The site on this polymerase nucleotidyl transferase domain-containing protein from Candidatus Doudnabacteria posed a mixed chemical problem: exposed hydrophobic side chains lay beside acidic ones, so a nanobody had to cover the former without leaving buried charges unpaired. All structures and outcomes here were computed, and none was measured in an experiment.

Target: MLTLEEIKKRAIPILKKNDVEFAGIFGSYARGEAGPDSDVDLIVRFGKSANEKSLLDIIHLENELTDAFGTKTDLATEDELHPMIKPQVEKDLVPIYGKR

Starting nanobody: QVQLVESGGGLVQAGGSLRLSCAASGRTISTYNMGWFRQAPGKEREFVAAISRRFLSTYYADSVKGRFTISRDNAKNTVYLQMNSLKPEDTAVYYCAAGSSSVYRLIAGIGIDYWGQGTQVTVSS

Co-folded model of the target and the binder:
């Protein structure tokens, strides 16, 4: 099981390469409840290239993060979050990269 | 092992509505991204709609945006597709899909763990 610090360390070069402007951890890792089989839940916002990201680009980013963490990475972009979930995400989110 | 069974298909006049249901058994769908695909005669299976497991994010093919709504009820272990303003072009067999990987892979038609048997929707002009 990775620590939050190890997740940040492994994620940052991948996030920079993919034009991510902000990223935060949500879910069990953010709540300190992660076990050995827990997925890493990441919420990202892309920078200037956001309108140019294809479905395959997002899948590739997920794959790179999964490979780096050694566990499934569940990715969502900020603008895809359902309004009903947003308050919980804002409460629980742990920033790991960039400025909110 | 998950089994997916679609229902609610049928014959409807253009402009009408149908609601498809996808009942899951074996495991709870709470850990799955869920989606609907369709296949018309002589065409490849195409993505229709998806709903993510964690964020309740919904995704739609451009051809159905504003007319179709996907929803899920984890307590009933069921996914729904509300289809309004139906057109003859919507005629197809509709398949429910479940994927445990990512919703983006499901949308791309890959990383799907389970498929339903399909339900026929026919829209007459």
């Amino acid at each position: 099981m990775l620590t939050l610090e190890e997740i940040k360390k492994r994620a940052i070069p991948i996030l920079k390469k993919n034009d991510v402007e902000f990223a935060g951890i949500f879910g069990s890792y953010a709540r300190g409840e992660a076990g050995p089989d827990s997925d890493v839940d990441l919420i990202v916002r892309f920078g200037k290239s956001a309108n140019e990201k294809s479905l395959l680009d997002i899948i590739h980013l997920e794959n790179e993060l999964t490979d780096a963490f050694g566990t499934k990475t569940d990715l969502a972009t900020e603008d895809e979050l359902h309004p009903m979930i947003k308050p919980q995400v804002e409460k629980d989110l742990v920033p790991i990269y960039g400025k909110r | 092992q998950v089994q997916l069974v679609e229902s609610g298909g049928g014959l409807v006049q253009a402009g009408g509505s149908l609601r498809l249901s996808c009942a899951a058994s074996g495991r709870t769908i709470s850990t799955y991204n869920m989606g609907w695909f369709r296949q018309a005669p002589g065409k490849e299976r195409e993505f229709v709609a998806a709903i993510s497991r964690r964020f309740l994010s919904t995704y739609y093919a451009d051809s159905v945006k504003g007319r179709f709504t996907i929803s899920r009820d984890n307590a009933k272990n069921t996914v729904y597709l509300q289809m309004n303003s139906l057109k003859p072009e919507d005629t197809a067999v509709y398949y429910c899909a479940a994927g445990s990987s990512s919703v983006y892979r499901l949308i791309a038609g890959i990383g799907i763990d389970y498929w339903g048997q399909g339900t026929q929707v026919t829209v007459s002009s």

Numbering is sequential along each chain, with no antibody scheme applied. Substitutions always refer to the binder. Each design was built on and compared with the baseline, meaning the best design so far, initially the starting nanobody.

Design 1 combined R54P, F55I, S57V and Y104F. In CDR2, binder R54 had formed salt bridges with target D41 and D74, F55 had lain against target F26, I43, A76 and L81, and S57 had hydrogen-bonded to the target's E80 backbone. In CDR3, Y104 had covered target L55, I58, I59, E62 and L75 and hydrogen-bonded to E80. Predicted binding was weaker, and the nanobody could not be placed reliably. Losing a charge and both hydroxyls may have mattered, but the effects were inseparable.

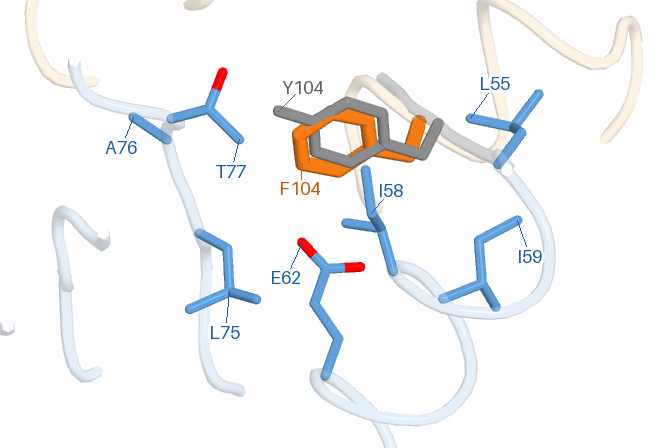
Y104F, with the old side chain in gray, the new one in orange, and target residues including L55, I58, I59 and L75 in blue. Here and below, any dashes link polar atoms that lie close in one sampled model; the description keeps to bonds found in a majority of the models.

Design 2 made F55W at the target's F26 patch and L56I, where leucine had touched target H82. It ranked about the same. The tryptophan lay against target H82, M84 and I85, while the isoleucine reached F26 and made a backbone hydrogen bond with H82. The loop apparently traded one set of contacts for another.

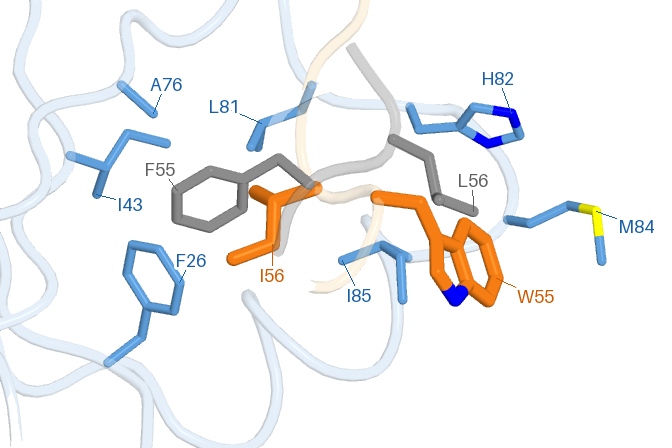
F55W and L56I with target F26, I43, H82, M84 and I85.

Design 3 paired F55W with Y104L, replacing the rings that had met target F26 and I58, respectively. Predicted affinity was far lower, with no dependable pose. Since F55W had been tolerated alongside L56I, the likelier cause was Y104L, which removed both an aromatic face and a hydroxyl.

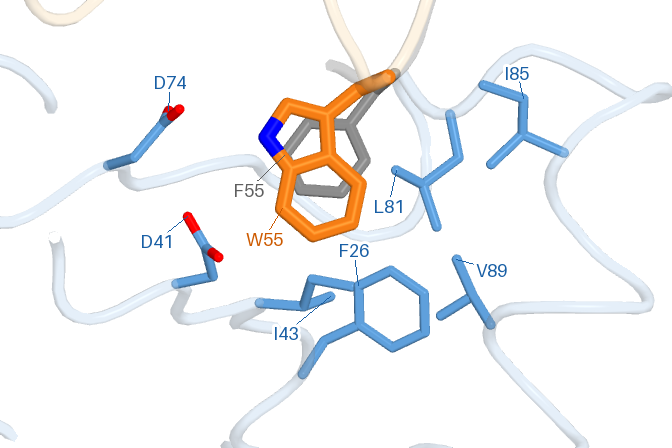
F55W with target F26, I43, L81 and I85.

Design 4 carried R53I, F55L, S57T and Y104S. Binder R53 had been salt-bridged to target D39 and D74, while the others had met the target's F26 patch, E80 and the helix around I58. It ranked far lower, and its placement was uncertain. Isoleucine cannot pair with aspartate and serine covers little surface, so either could have contributed.

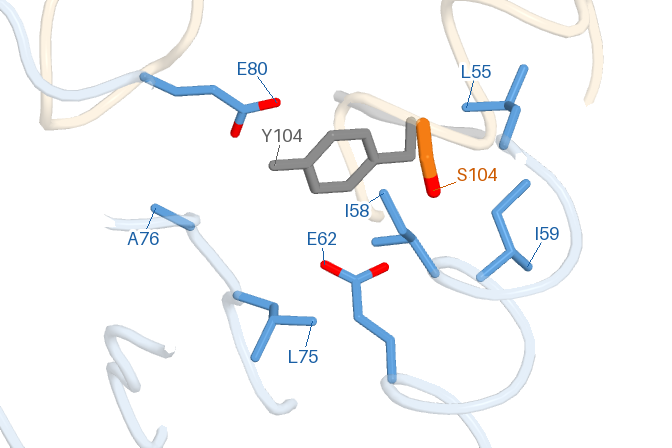
Y104S laid onto the baseline pose, with target L55, I58, I59 and E80.

Design 5 introduced F55H, S102V, Y104W and I107N. Besides the aromatic contacts already described, binder S102 had hydrogen-bonded to target E62, and I107 had touched target L55. Predicted binding was much weaker, and no clear arrangement emerged. Polar groups at hydrophobic contacts, a missing hydroxyl and tryptophan's bulk were all plausible costs.

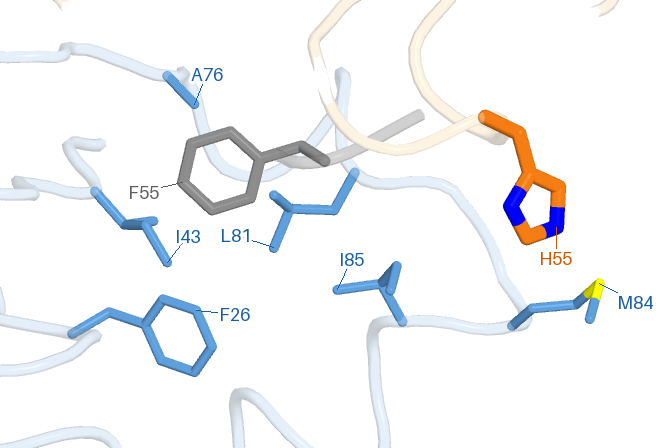
F55H laid onto the baseline pose, with target F26, I43, A76 and L81.

Design 6 made F55G and S100G, removing the ring from the target's F26 patch and a serine that had grazed target K72. Predicted affinity was essentially unchanged. The nanobody adopted a different pose, with G55 making no consistent contact and G100 still grazing target K72. The phenylalanine thus seemed dispensable, at least when the binder could reposition.

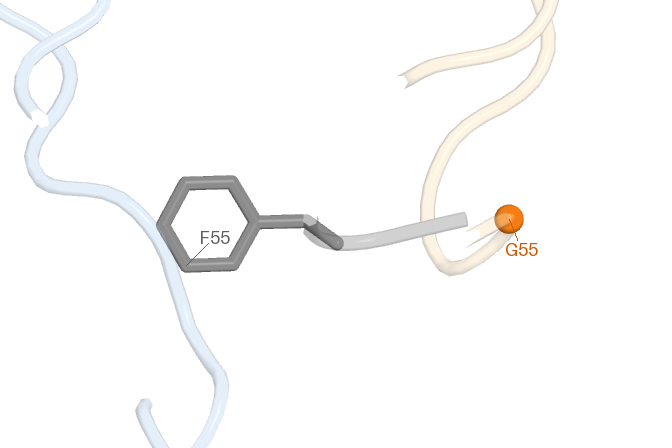
F55G, with the old binder laid onto the new pose and no target residue close enough to draw.

In design 7, R54I and F55T replaced the arginine paired with target D41 and D74 and the ring against target F26. It ranked far lower and lacked a trustworthy pose. Position 55 had accommodated both tryptophan and glycine, so the lost salt bridges were the stronger suspect.

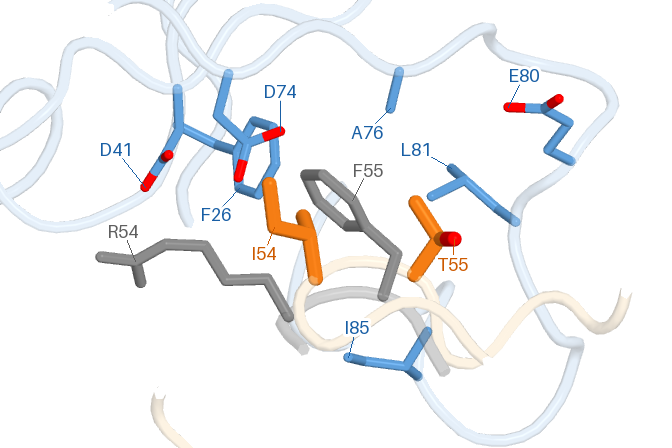
R54I and F55T with target F26, D41, D74 and A76.

Design 8 combined T58I, at a position without consistent target contact, and I107L, at one touching target L55. Predicted binding was stronger, and this became the baseline. Binder I58 now rested against target H82, L107 kept the contact with target L55, and R54 added a salt bridge to target D39. Extra nonpolar burial may have helped, though neither substitution was tested alone.

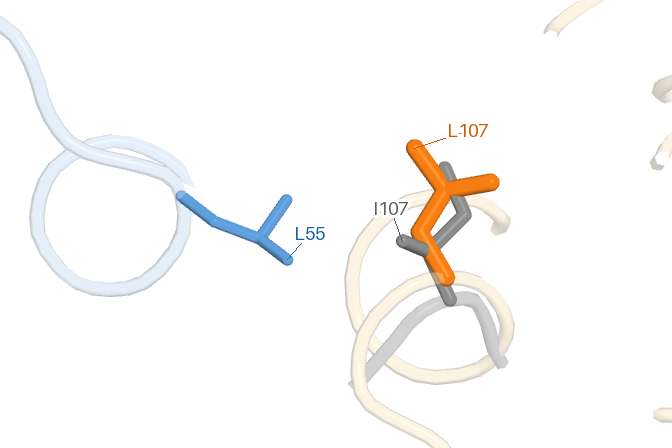
I107L beside target L55.

Design 9 brought together R53G, I58T, S100H and Y104D. The original residues had respectively paired with target D39 and D74, touched H82, made a backbone hydrogen bond to K72, and covered the hydrophobic helix face. Predicted affinity fell sharply, leaving the pose unresolved. Among several possible costs, aspartate would have put a negative charge near target E62 and E80.

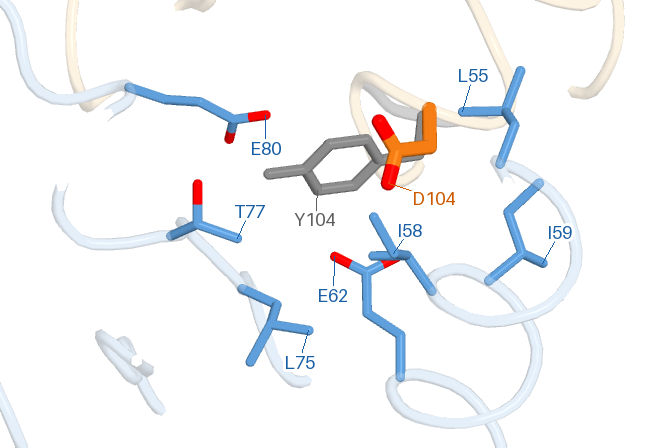
Y104D laid onto the baseline pose, with target I58, I59, E62 and E80.

Design 10 made T28S in CDR1, which had no regular contact, and A108L, where alanine had touched target L55. The ranking hardly moved. Binder S28 stayed unengaged and L108 met the same target leucine, while R54 lost some packing against target D41. The larger side chain apparently fitted without reaching a new partner.

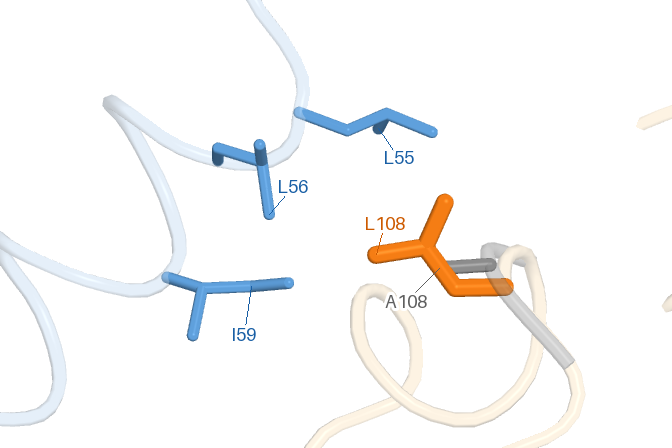
A108L with target L55, L56 and I59.

Design 11 used Y104T and R105L, replacing neighbours that had both contacted target I59. Predicted binding was far weaker, with no reliable placement. Threonine retains a hydroxyl, but was probably too short to cover the helix and reach target E80. The share due to R105L was unknown.

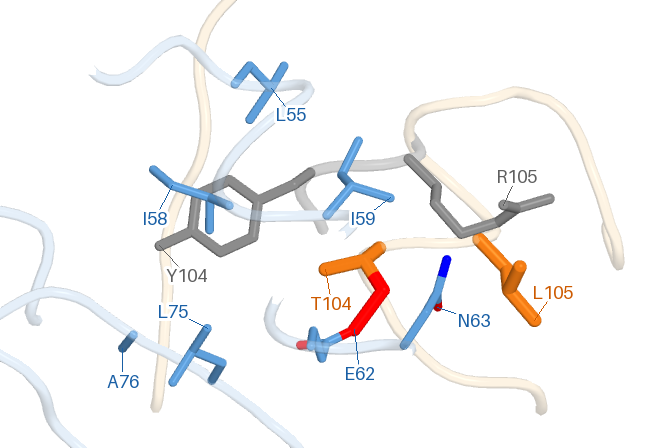
Y104T and R105L with target L55, I58, I59 and E62.

Design 12 comprised F55I and L107I, at residues touching the target's F26 patch and L55, respectively. It ranked level with the baseline. Binder I55 still met target D41, I43 and A76, I107 kept target L55, and binder I58 gained a backbone hydrogen bond with target E80 as S57 lost its own. A smaller aliphatic residue seemed adequate at 55.

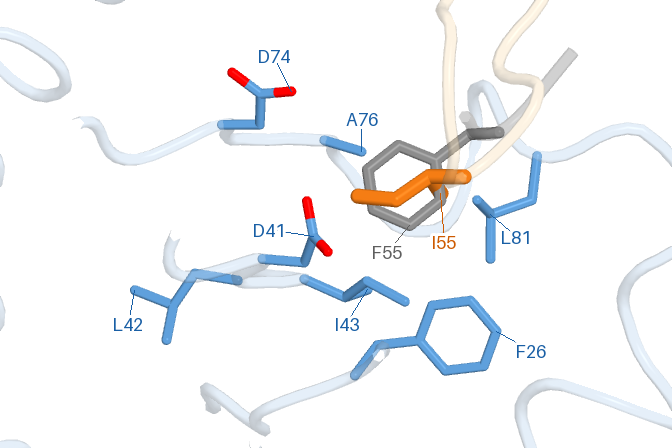
F55I with target F26, D41, I43 and A76.

Design 13 combined R54Q, F55M, S57I and L107I, whose predecessors had engaged the target's aspartates, F26 patch, E80 and L55, in that order. Predicted affinity was lower. Binder Q54 hydrogen-bonded to target D41, M55 only brushed target H82 and I85, I57 met target A76, and I107 stayed on target L55. Binder Y59 also lost its hydrogen bond to target E80. A neutral amide was plausibly a poor replacement for arginine's salt bridges.

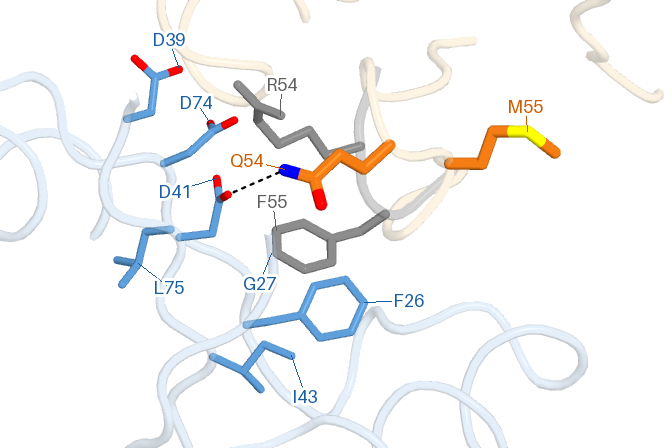
R54Q and F55M with target F26, D39, D41 and D74.

Design 14 made R54Y and Y104P, replacing the partners of the target's aspartates and its hydrophobic helix face. It ranked far lower, and no convincing pose was found. Tyrosine lacks the positive charge, while proline offers little reach and constrains the backbone, so both may have hurt.

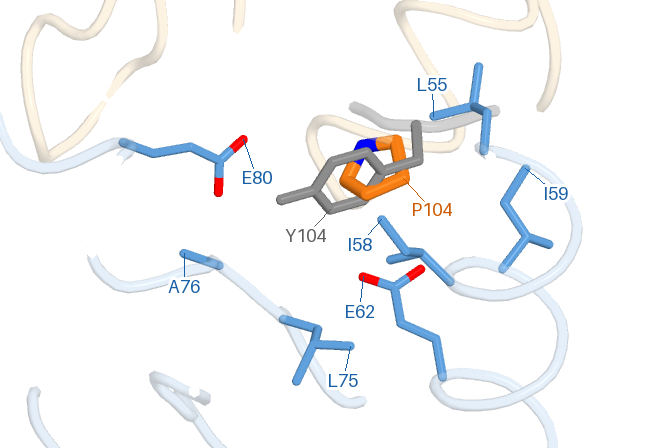
Y104P with target L55, I58, I59 and L75.

Design 15 carried R53H, L56T, Y59I and R105D, at positions that had contacted target D39 and D74, H82, E80 and I59, respectively. Predicted binding weakened greatly, and the docking was uncertain. Removing two arginines and adding an aspartate likely suited this acidic surface poorly.

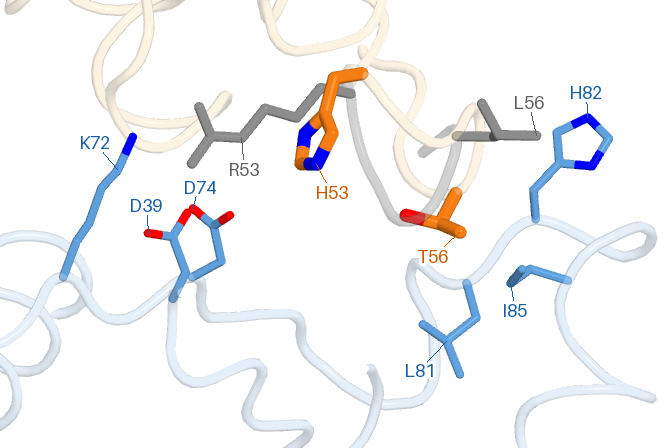
R53H and L56T laid onto the baseline pose, with target D39, D74 and H82.

Design 16 introduced Y59H, S100T, A108L and I110L. Binder Y59 had hydrogen-bonded to target E80, S100 had made a backbone hydrogen bond to target K72, A108 had touched target L55, and I110 had no consistent partner. It ranked higher and became the baseline. Binder H59 lay against target E80, T100 grazed target K72, L108 met target L55, and L110 remained unengaged. CDR2 also shifted: binder L56 gained target I43 and A76, F55 left target F26 and I43, and I51 reached target H82. That repacking may have helped, but the contacts did not reveal which substitution caused it.

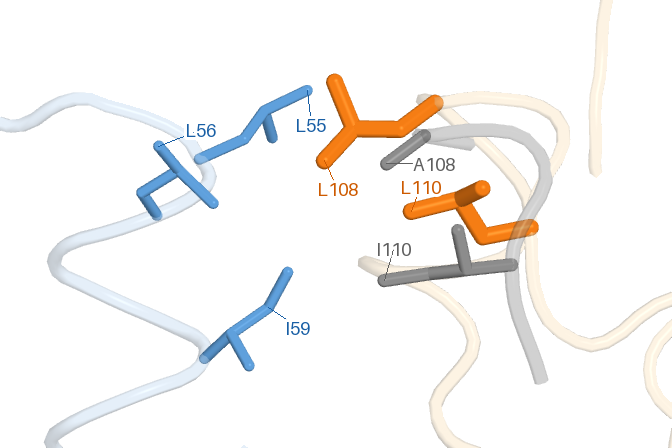
A108L and I110L with target L55, L56 and I59.

Design 17 made F55L, L56P, S102F and L108V. Binder F55 had touched target H82, and L56 had occupied the F26 patch with a backbone hydrogen bond to H82. Binder S102 had bonded to target E62, and L108 had met target L55. Predicted affinity was much lower, without a credible pose. Proline lacks a backbone NH and phenylalanine a hydroxyl, so lost hydrogen bonds may have compounded poorer packing.

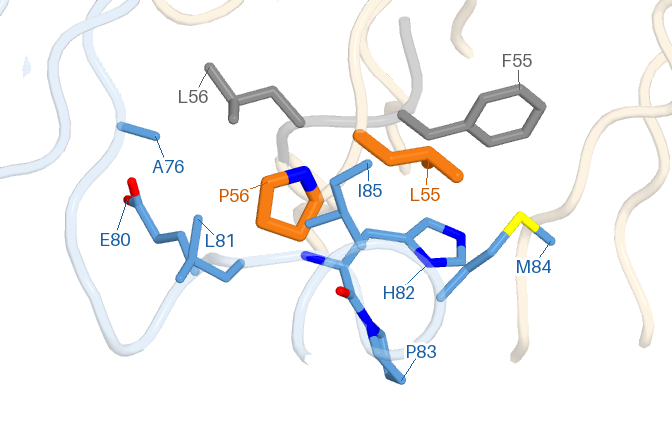
F55L and L56P laid onto the baseline pose, with target A76, L81 and H82.

Design 18 combined R53Y, F55M, R105Y and L107A, at positions contacting target D39 and D74, H82, I59 and L55, respectively. It ranked lower. Binder Y53 had no consistent partner, M55 skimmed target I85, and A107 still touched target L55. Binder Y105 kept target I59 and hydrogen-bonded to target N63, while H59 gained target L55 and a hydrogen bond to E80. These additions apparently did not offset the losses, notably R53's salt bridges.

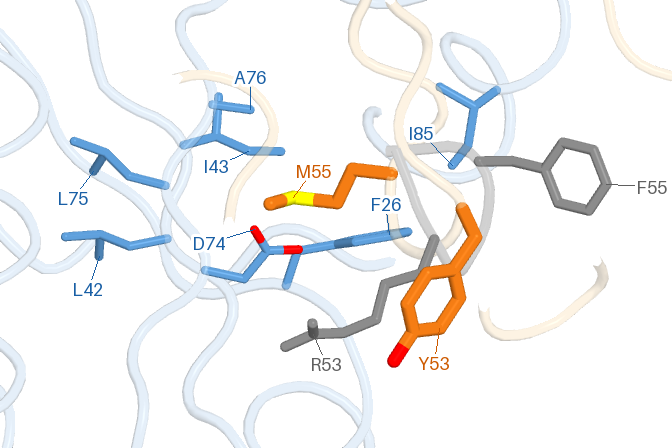
R53Y and F55M with target F26, D74, A76 and I85.

The best overall was design 16, carrying T58I, Y59H, S100T, I107L, A108L and I110L. It ranked far higher than the start, with moderate confidence in its predicted interface.

Final nanobody: QVQLVESGGGLVQAGGSLRLSCAASGRTISTYNMGWFRQAPGKEREFVAAISRRFLSIHYADSVKGRFTISRDNAKNTVYLQMNSLKPEDTAVYYCAAGTSSVYRLLLGLGIDYWGQGTQVTVSS

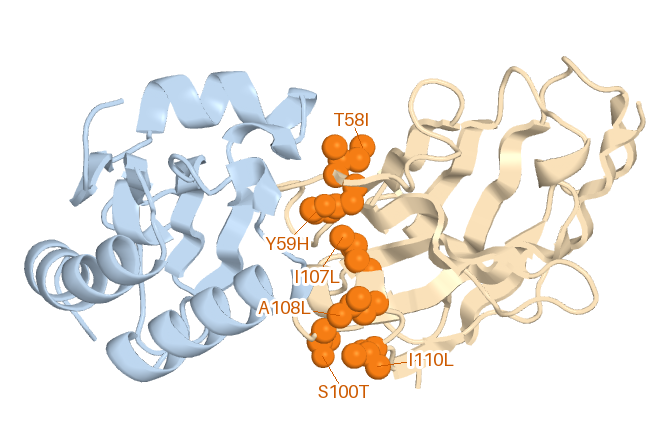
The final complex, with the target pale blue, the binder pale orange, and side chains differing from the start as orange spheres.

The predictions favored arginines at binder 53 and 54, facing target D39, D41 and D74, and tyrosine at 104, covering target I58, I59 and L75 while hydrogen-bonding to E80. Every design that replaced one of these ranked lower, although always with other substitutions present.

Around them, the preferred design used leucine at binder 56 for target F26, I43, A76 and L81, isoleucines at 51 and 58 against target H82, and leucines at 107 and 108 on target L55. Binder S102 supplied a hydroxyl for target E62, and binder 56 and 58 made backbone hydrogen bonds with target H82 and E80. Binder 55 accepted widely different sizes in earlier baselines. The predictions argued against neutralizing the arginine pair or replacing Y104 and, less directly, against acidic residues or prolines in the contacting loops.